Engineer: The target is a DUF7674 family protein from Lactococcus taiwanensis, possibly one domain of it, and the site lies on its helices. The binder is a nanobody, numbered sequentially rather than by an antibody scheme.

Target sequence: MINYDNANYVLINKFPKMREIYLEDEDYYEDLPYLFYESEFTPYIMKLIDTNSITQLKEVFEFIEKLLEMGDERLRTLVGVSVVESLFFENKFMENFEELSKLMGKHTLMEFHQCTDFKNRIENEQKK

Starting binder: QVQLVESGGSLVQPGGSLRLSCAASGRTSILYAMGWFRQAPGKEREFVAAINLRWGSINYADSAKGRFTLSRDNTKNTVYLQMNSLKPDDTAVYYCAAKLPSSTSLGEEDFNYWGQGTQVTVSS

Structure prediction before any mutation:
Amino acid sequence: MINYDNANYVLINKFPKMREIYLEDEDYYEDLPYLFYESEFTPYIMKLIDTNSITQLKEVFEFIEKLLEMGDERLRTLVGVSVVESLFFENKFMENFEELSKLMGKHTLMEFHQCTDFKNRIENEQKK
Amino acid sequence: QVQLVESGGSLVQPGGSLRLSCAASGRTSILYAMGWFRQAPGKEREFVAAINLRWGSINYADSAKGRFTLSRDNTKNTVYLQMNSLKPDDTAVYYCAAKLPSSTSLGEEDFNYWGQGTQVTVSS
Repeated sequence: MINYDNANYVLINKFPKMREIYLEDEDYYEDLPYLFYESEFTPYIMKLIDTNSITQLKEVFEFIEKLLEMGDERLRTLVGVSVVESLFFENKFMENFEELSKLMGKHTLMEFHQCTDFKNRIENEQKK
Repeated sequence: QVQLVESGGSLVQPGGSLRLSCAASGRTSILYAMGWFRQAPGKEREFVAAINLRWGSINYADSAKGRFTLSRDNTKNTVYLQMNSLKPDDTAVYYCAAKLPSSTSLGEEDFNYWGQGTQVTVSS
């Protein structure tokens, strides 16, 4: 079962680098899955982009899609805030979005579209 | 890992203005939102305003709308609360607060870091 309560566990079981990091600060991250994903997983993804590590990026986006498709509401919110929003605000990520989107499933793409819609709404409100 | 330092609290006359500042230091890159709460004598601490540091969207309590403006200085990890048309009812200790990434709720329990507070007194 994939849910919010085991979000850190599913991440560290899938990615050995994340397990290494988690175990160094387990007490800190244990109750802060948003922070763990935001501070460690999202930068890991950006590093894969920097090194053009396509095979690993494909694995990452398959994992993200699985969390969004099979996870509970709270886990989808975690992924939406700490991974999708965080990536949306990375200039390097968005500059490569056309190519990276080819590695994404429909649930992941929907999350990014929601970020675009929200950005447009905020910008329209601030123009007033 | 994050420290918040408020400044700008003072005694002002009704109808006056005051600008509060909150400077964040330490591991500030992990902060998702910053804002202000206040506590009047004998009352519960209440939400005033907060800014989402990622989106830039701002939420105000009903008591603050139209009179208070929250803003930030991106280069200094600082948020400001400009308070205009101050009333005796605005007398309180004002606390800066910051939250880590989490749900989008803005309750007192959702904020992880707190400043020491700065006193604002509105009286003639």

How do they meet?

Analyst: All structures and binding effects here are computed, not measured. In the binder's CDR2, R54 forms salt bridges with target E38 and E85, while W55 lies against a largely hydrophobic patch around target F88, F89 and F118. In CDR1, I30 rests on target L35 and Y32 on target V81. In CDR3, L100 meets target L35 and P101 meets target E38. This is our first template, meaning the best design so far, against which each mutant is judged.

Engineer: Does the mutant with Y32→H and P101→L gain or lose affinity compared with the template?

Analyst: It is predicted to lose a great deal. Binder Y32 hydrogen-bonds to target E85 besides covering V81, and P101 sits against target E38. With both replaced, no reliable binding pose emerges, and the damage cannot be assigned to either edit.

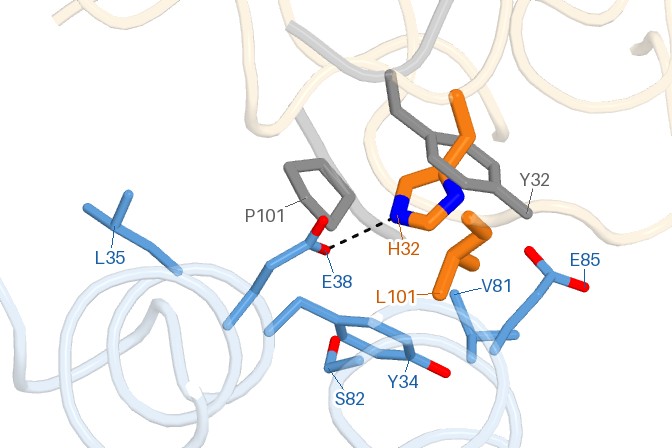
Y32→H and P101→L, with old side chains gray, new ones orange, and target residues including E38, V81 and E85 blue. Each close-up shows one of several predicted models, with close polar atoms joined by dashes; the discussion ignores those that don't recur across predictions.

Engineer: If we introduce P101→T alone, should we expect the binder to improve?

Analyst: No, expect a steep decline. The proline rests on target E38, whereas the threonine mutant cannot be placed with confidence. Proline's ring restricts the backbone, so it may hold CDR3 in a shape that fits the site.

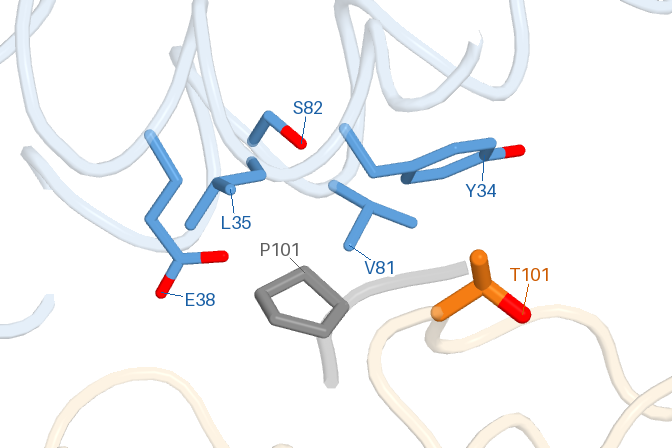
P101→T near target Y34, L35, E38, V81 and S82.

Engineer: Tell me whether S102→G gains or loses affinity.

Analyst: Neither; predicted affinity is about the same, and the template stays. Serine and glycine at this CDR3 position both just graze target Y34 and V81, which suggests that the serine hydroxyl contributes little.

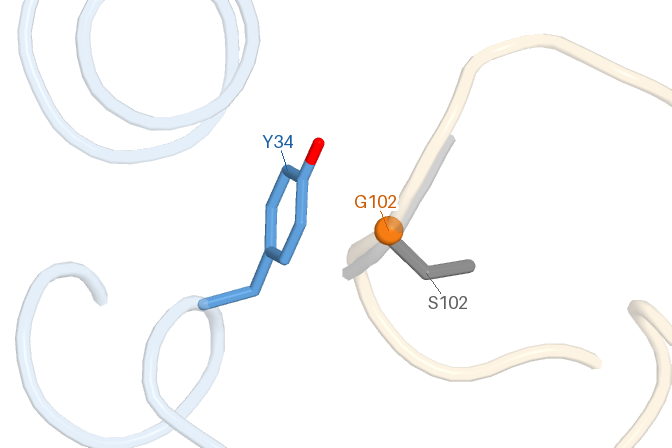
S102→G beside target Y34.

Engineer: What does S103→T do to affinity?

Analyst: It raises the predicted affinity, and this mutant becomes the template. The CDR3 serine only brushes target Y34. Threonine adds a methyl group and also brushes target T77, while binder L100 loses its contact with target L35. A branched side chain might steady the loop, but such light contacts do not really explain the gain.

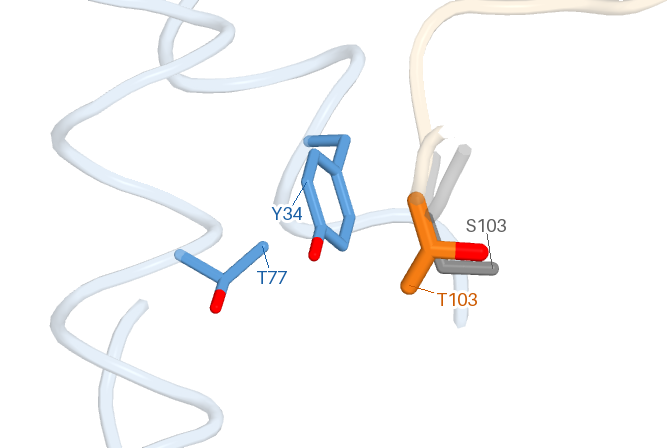
S103→T with target Y34 and T77.

Engineer: Would you tag I30→F with R54→E as better, worse or a tie?

Analyst: Worse, by a wide predicted margin. In the template, I30 leans on target L35 and R54 pairs with target E38 and E85. The mutant has no dependable pose. Glutamate would bring a negative charge to those acidic residues, so repulsion is plausible, though the bulkier F30 could also contribute.

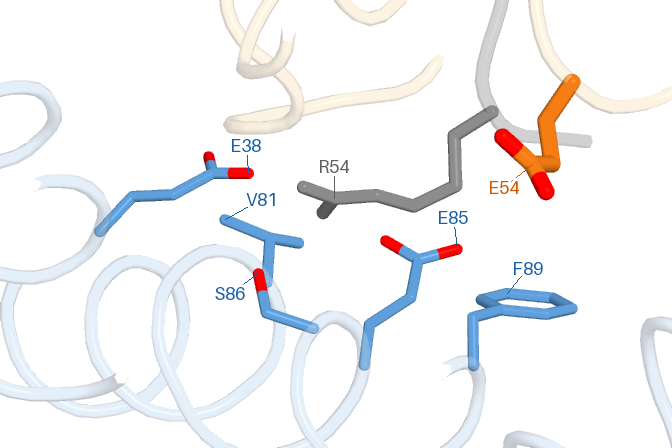
R54→E among target E38, V81, E85, S86 and F89.

Engineer: Explain whether R54→F gains or loses affinity against the template.

Analyst: It loses heavily in the prediction, with no convincing placement. Besides its salt bridges, the arginine hydrogen-bonds to the backbone of target V81 and lies along E85, S86 and F89. Phenylalanine offers bulk without charge or a hydrogen-bond donor, so removing those polar interactions seems harmful even without adding repulsion.

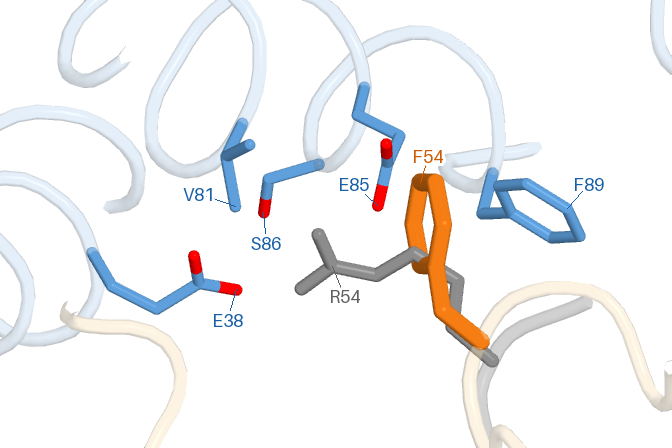
R54→F laid onto the template's pose, with target E38, E85 and F89.

Engineer: Should we expect an improvement from S102→L?

Analyst: No, expect a large decline. Where serine hardly reaches the target, leucine presses against target Y4 and Y34. Binder I30, R54 and S57 gain packing against target Y34, V81 and I122 respectively, but P101 comes off target E38. The larger side chain may push the binder into a poorer fit, so added contacts need not mean a better design.

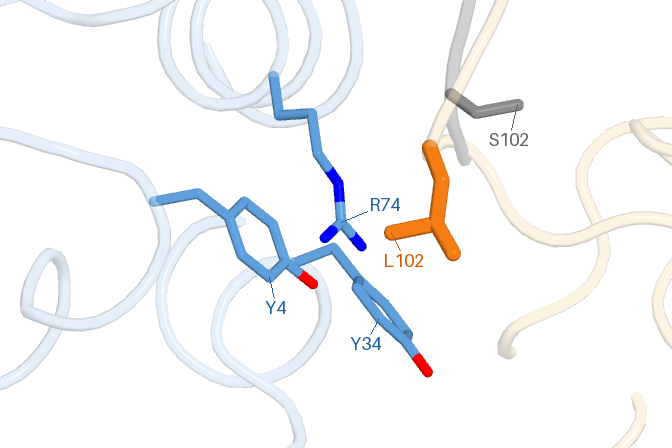
S102→L with target Y4, Y34 and R74, the old binder laid onto the new pose.

Engineer: Does P101→Q together with S102→L gain or lose affinity?

Analyst: It loses much of its modelled affinity. The template's contact between P101 and target E38 gives way to an uncertain pose. Leucine at binder position 102 is already damaging alone, so this says little about glutamine, although losing the rigid proline may add to the harm.

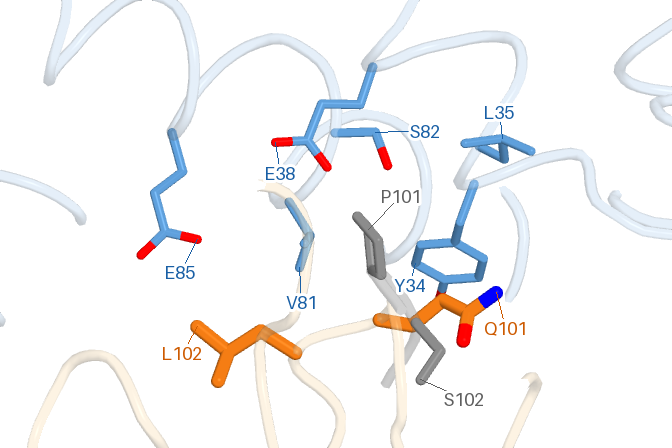
P101→Q and S102→L near target Y34, E38, V81 and E85.

Engineer: What do R54→N and S102→M do to affinity?

Analyst: They lower it sharply in the prediction, leaving no trustworthy pose. Asparagine can donate hydrogen bonds, but it is short and neutral and cannot replace the salt bridges to target E38 and E85. Methionine puts bulk near target Y34, as leucine does. Either edit could be responsible.

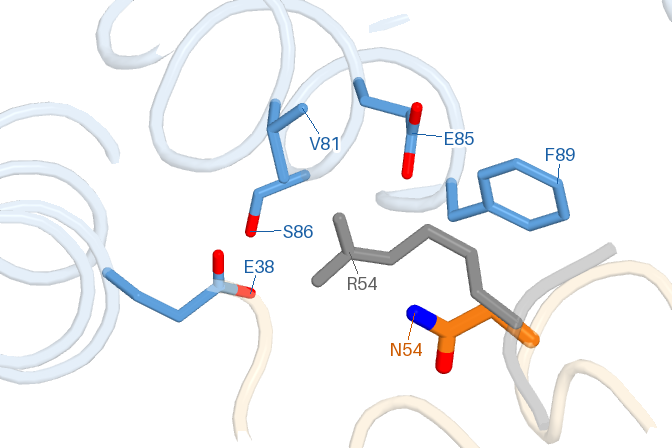
R54→N laid onto the template's pose, with target E38, V81 and E85.

Engineer: Tag R54→Y: better, worse or tie?

Analyst: Far worse, as computed, and its position on the target is unresolved. Tyrosine adds a hydroxyl to the aromatic ring but still has no positive charge for target E38 and E85. Every replacement so far is consistent with this spot needing arginine's charge and reach.

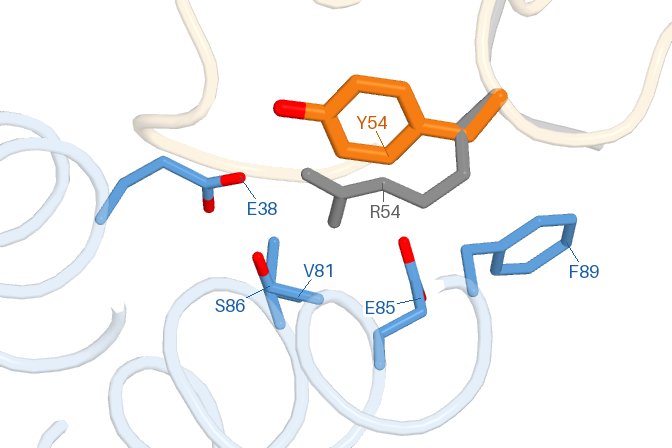
R54→Y laid onto the template's pose, beside target E38, E85 and F89.

Engineer: Compared with the template, does W55→E gain or lose affinity?

Analyst: It suffers a large predicted loss. The tryptophan hydrogen-bonds to target E85 and nestles against F88, F89, C115, F118, K119 and I122, while the mutant finds no clear pose. Glutamate probably leaves that greasy surface uncovered, and it would place a like charge beside target E85.

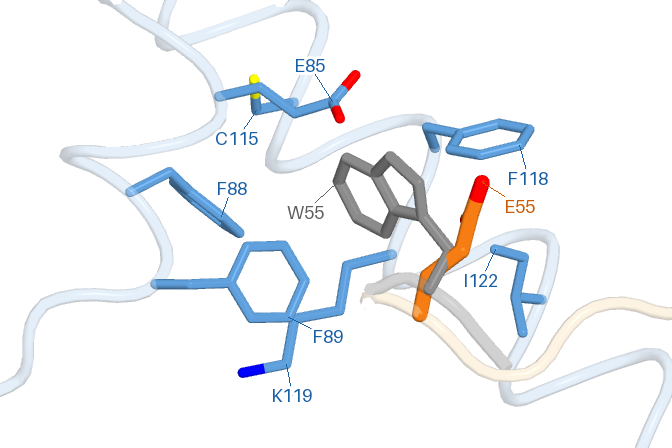
W55→E laid onto the template's pose, with target E85, F88, F89 and F118.

Engineer: If we introduce L100→V, should the binder improve?

Analyst: No, expect a decline, though a less severe one. In the current template, binder L100 rests against target L32. Valine keeps no consistent contact with the target. It is also hydrophobic, but apparently too short to span the gap.

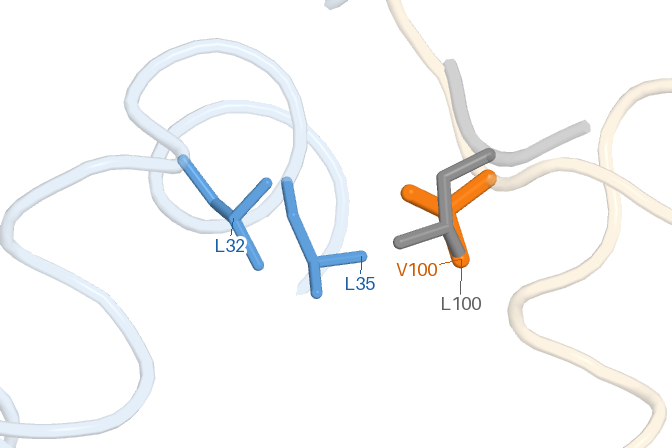
L100→V with target L32 and L35.

Engineer: Tell me whether R27→T with S102→G gains or loses affinity.

Analyst: It is predicted to lose badly, with no credible pose. Binder R27, in CDR1, only skims target Y28, much as S102 skims target Y34 and V81. The glycine edit is neutral in the starting design, so suspicion falls on R27→T, but these faint contacts do not account for the loss.

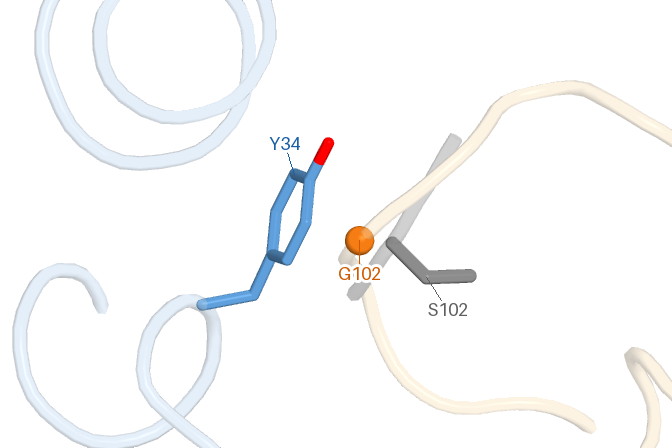
S102→G laid onto the template's pose, beside target Y34.

Engineer: What happens to affinity with S102→P and T103→D?

Analyst: Computed affinity falls a long way. Proline settles against target Y34, but aspartate gives up threonine's light touch on target Y34 and T77, and binder P101 leaves target E38. That last loss also accompanies S102→L, hinting that CDR3 is displaced in both mutants. The effects of the two edits cannot be separated here.

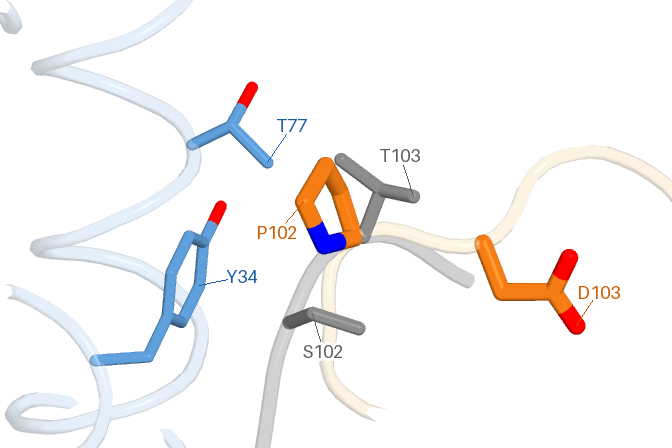
S102→P and T103→D near target Y34 and T77.

Engineer: Is Y32→P better, worse or a tie?

Analyst: Much worse, by prediction. The tyrosine covers target V81 and hydrogen-bonds to target E85, whereas proline makes no lasting contact. Losing both the aromatic ring and its hydroxyl is the likely cause, and proline may also distort CDR1.

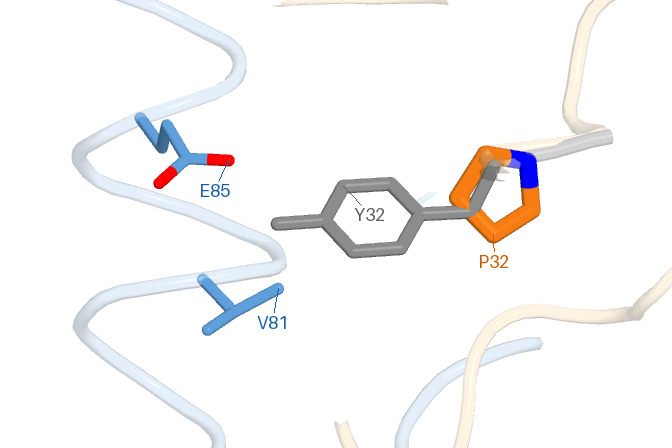
Y32→P with target V81 and E85.

Engineer: Explain whether S102→G with T104→R gains or loses affinity against the template.

Analyst: It gains predicted affinity, and both edits join T103 in the template. Binder T104 has no stable contact, but arginine reaches from CDR3 to form a salt bridge with target E85. G102 grazes target Y34 and V81 just as serine does. Since the glycine edit alone ties in the starting design, the new charge pair is the likelier source of the gain, though glycine's flexibility may help it form.

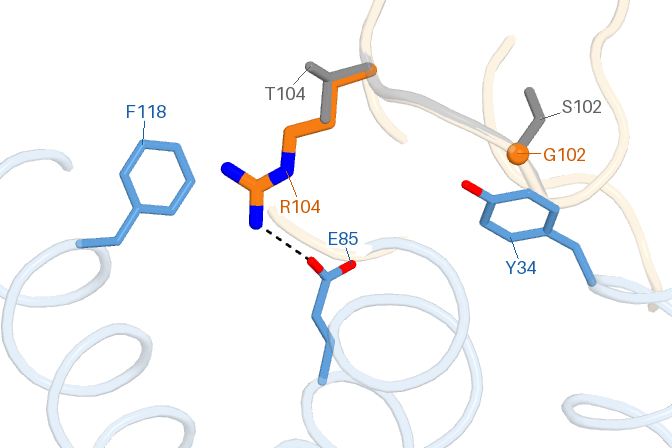
S102→G and T104→R with target Y34, E85 and F118.

Engineer: If we introduce I30→L and W55→F, should we expect improvement?

Analyst: Yes, improvement is expected, and both edits are kept. Phenylalanine loses tryptophan's hydrogen bond to target E85 and its contact with I122, but still lies against E85, F88, F89, C115, F118 and K119. L30 trades isoleucine's packing against target L35 for glancing contacts with L35, E38 and S39.

Elsewhere, binder S57 gains packing against target F118 and R104 against target V81, while L100 loses it with target L32 and P101 with target Y34. The smaller ring may let neighboring residues settle closer, but neither edit can be credited alone.

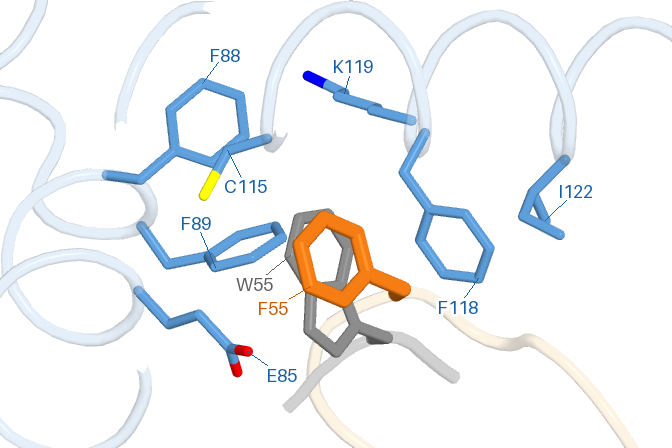
W55→F among target E85, F88, F89, C115, F118, K119 and I122.

Engineer: Which design is best overall?

Analyst: The one carrying I30→L, W55→F, S102→G, S103→T and T104→R. It is predicted to be far better than the start, and its interface is modelled with confidence.

Final binder: QVQLVESGGSLVQPGGSLRLSCAASGRTSLLYAMGWFRQAPGKEREFVAAINLRFGSINYADSAKGRFTLSRDNTKNTVYLQMNSLKPDDTAVYYCAAKLPGTRSLGEEDFNYWGQGTQVTVSS

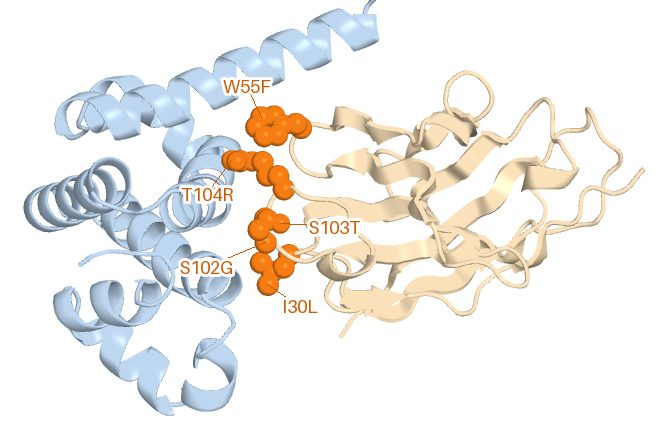
The final complex, with the target pale blue, the binder pale orange and side chains that differ from the start as orange spheres.

Engineer: What does this target want from a binder?

Analyst: The predictions favor long, positive side chains facing its acidic residues: binder R54 for target E38 and E85, and binder R104 for target E85. They favor an aromatic ring at binder position 55 against target F88, F89 and F118, where phenylalanine serves without tryptophan's hydrogen bond. Next to it, the backbone of binder G56 hydrogen-bonds to target Q126, and S57 rests on target F118 and I122.

They also favor keeping binder Y32 for target V81 and E85, and P101 against target E38. Around that proline, the preference is for leucine over valine at 100, glycine or serine at 102, and threonine over serine at 103. They argue against neutral or acidic replacements at 54, an acid at 55, proline at 32, bulk at 102 and giving up the proline at 101.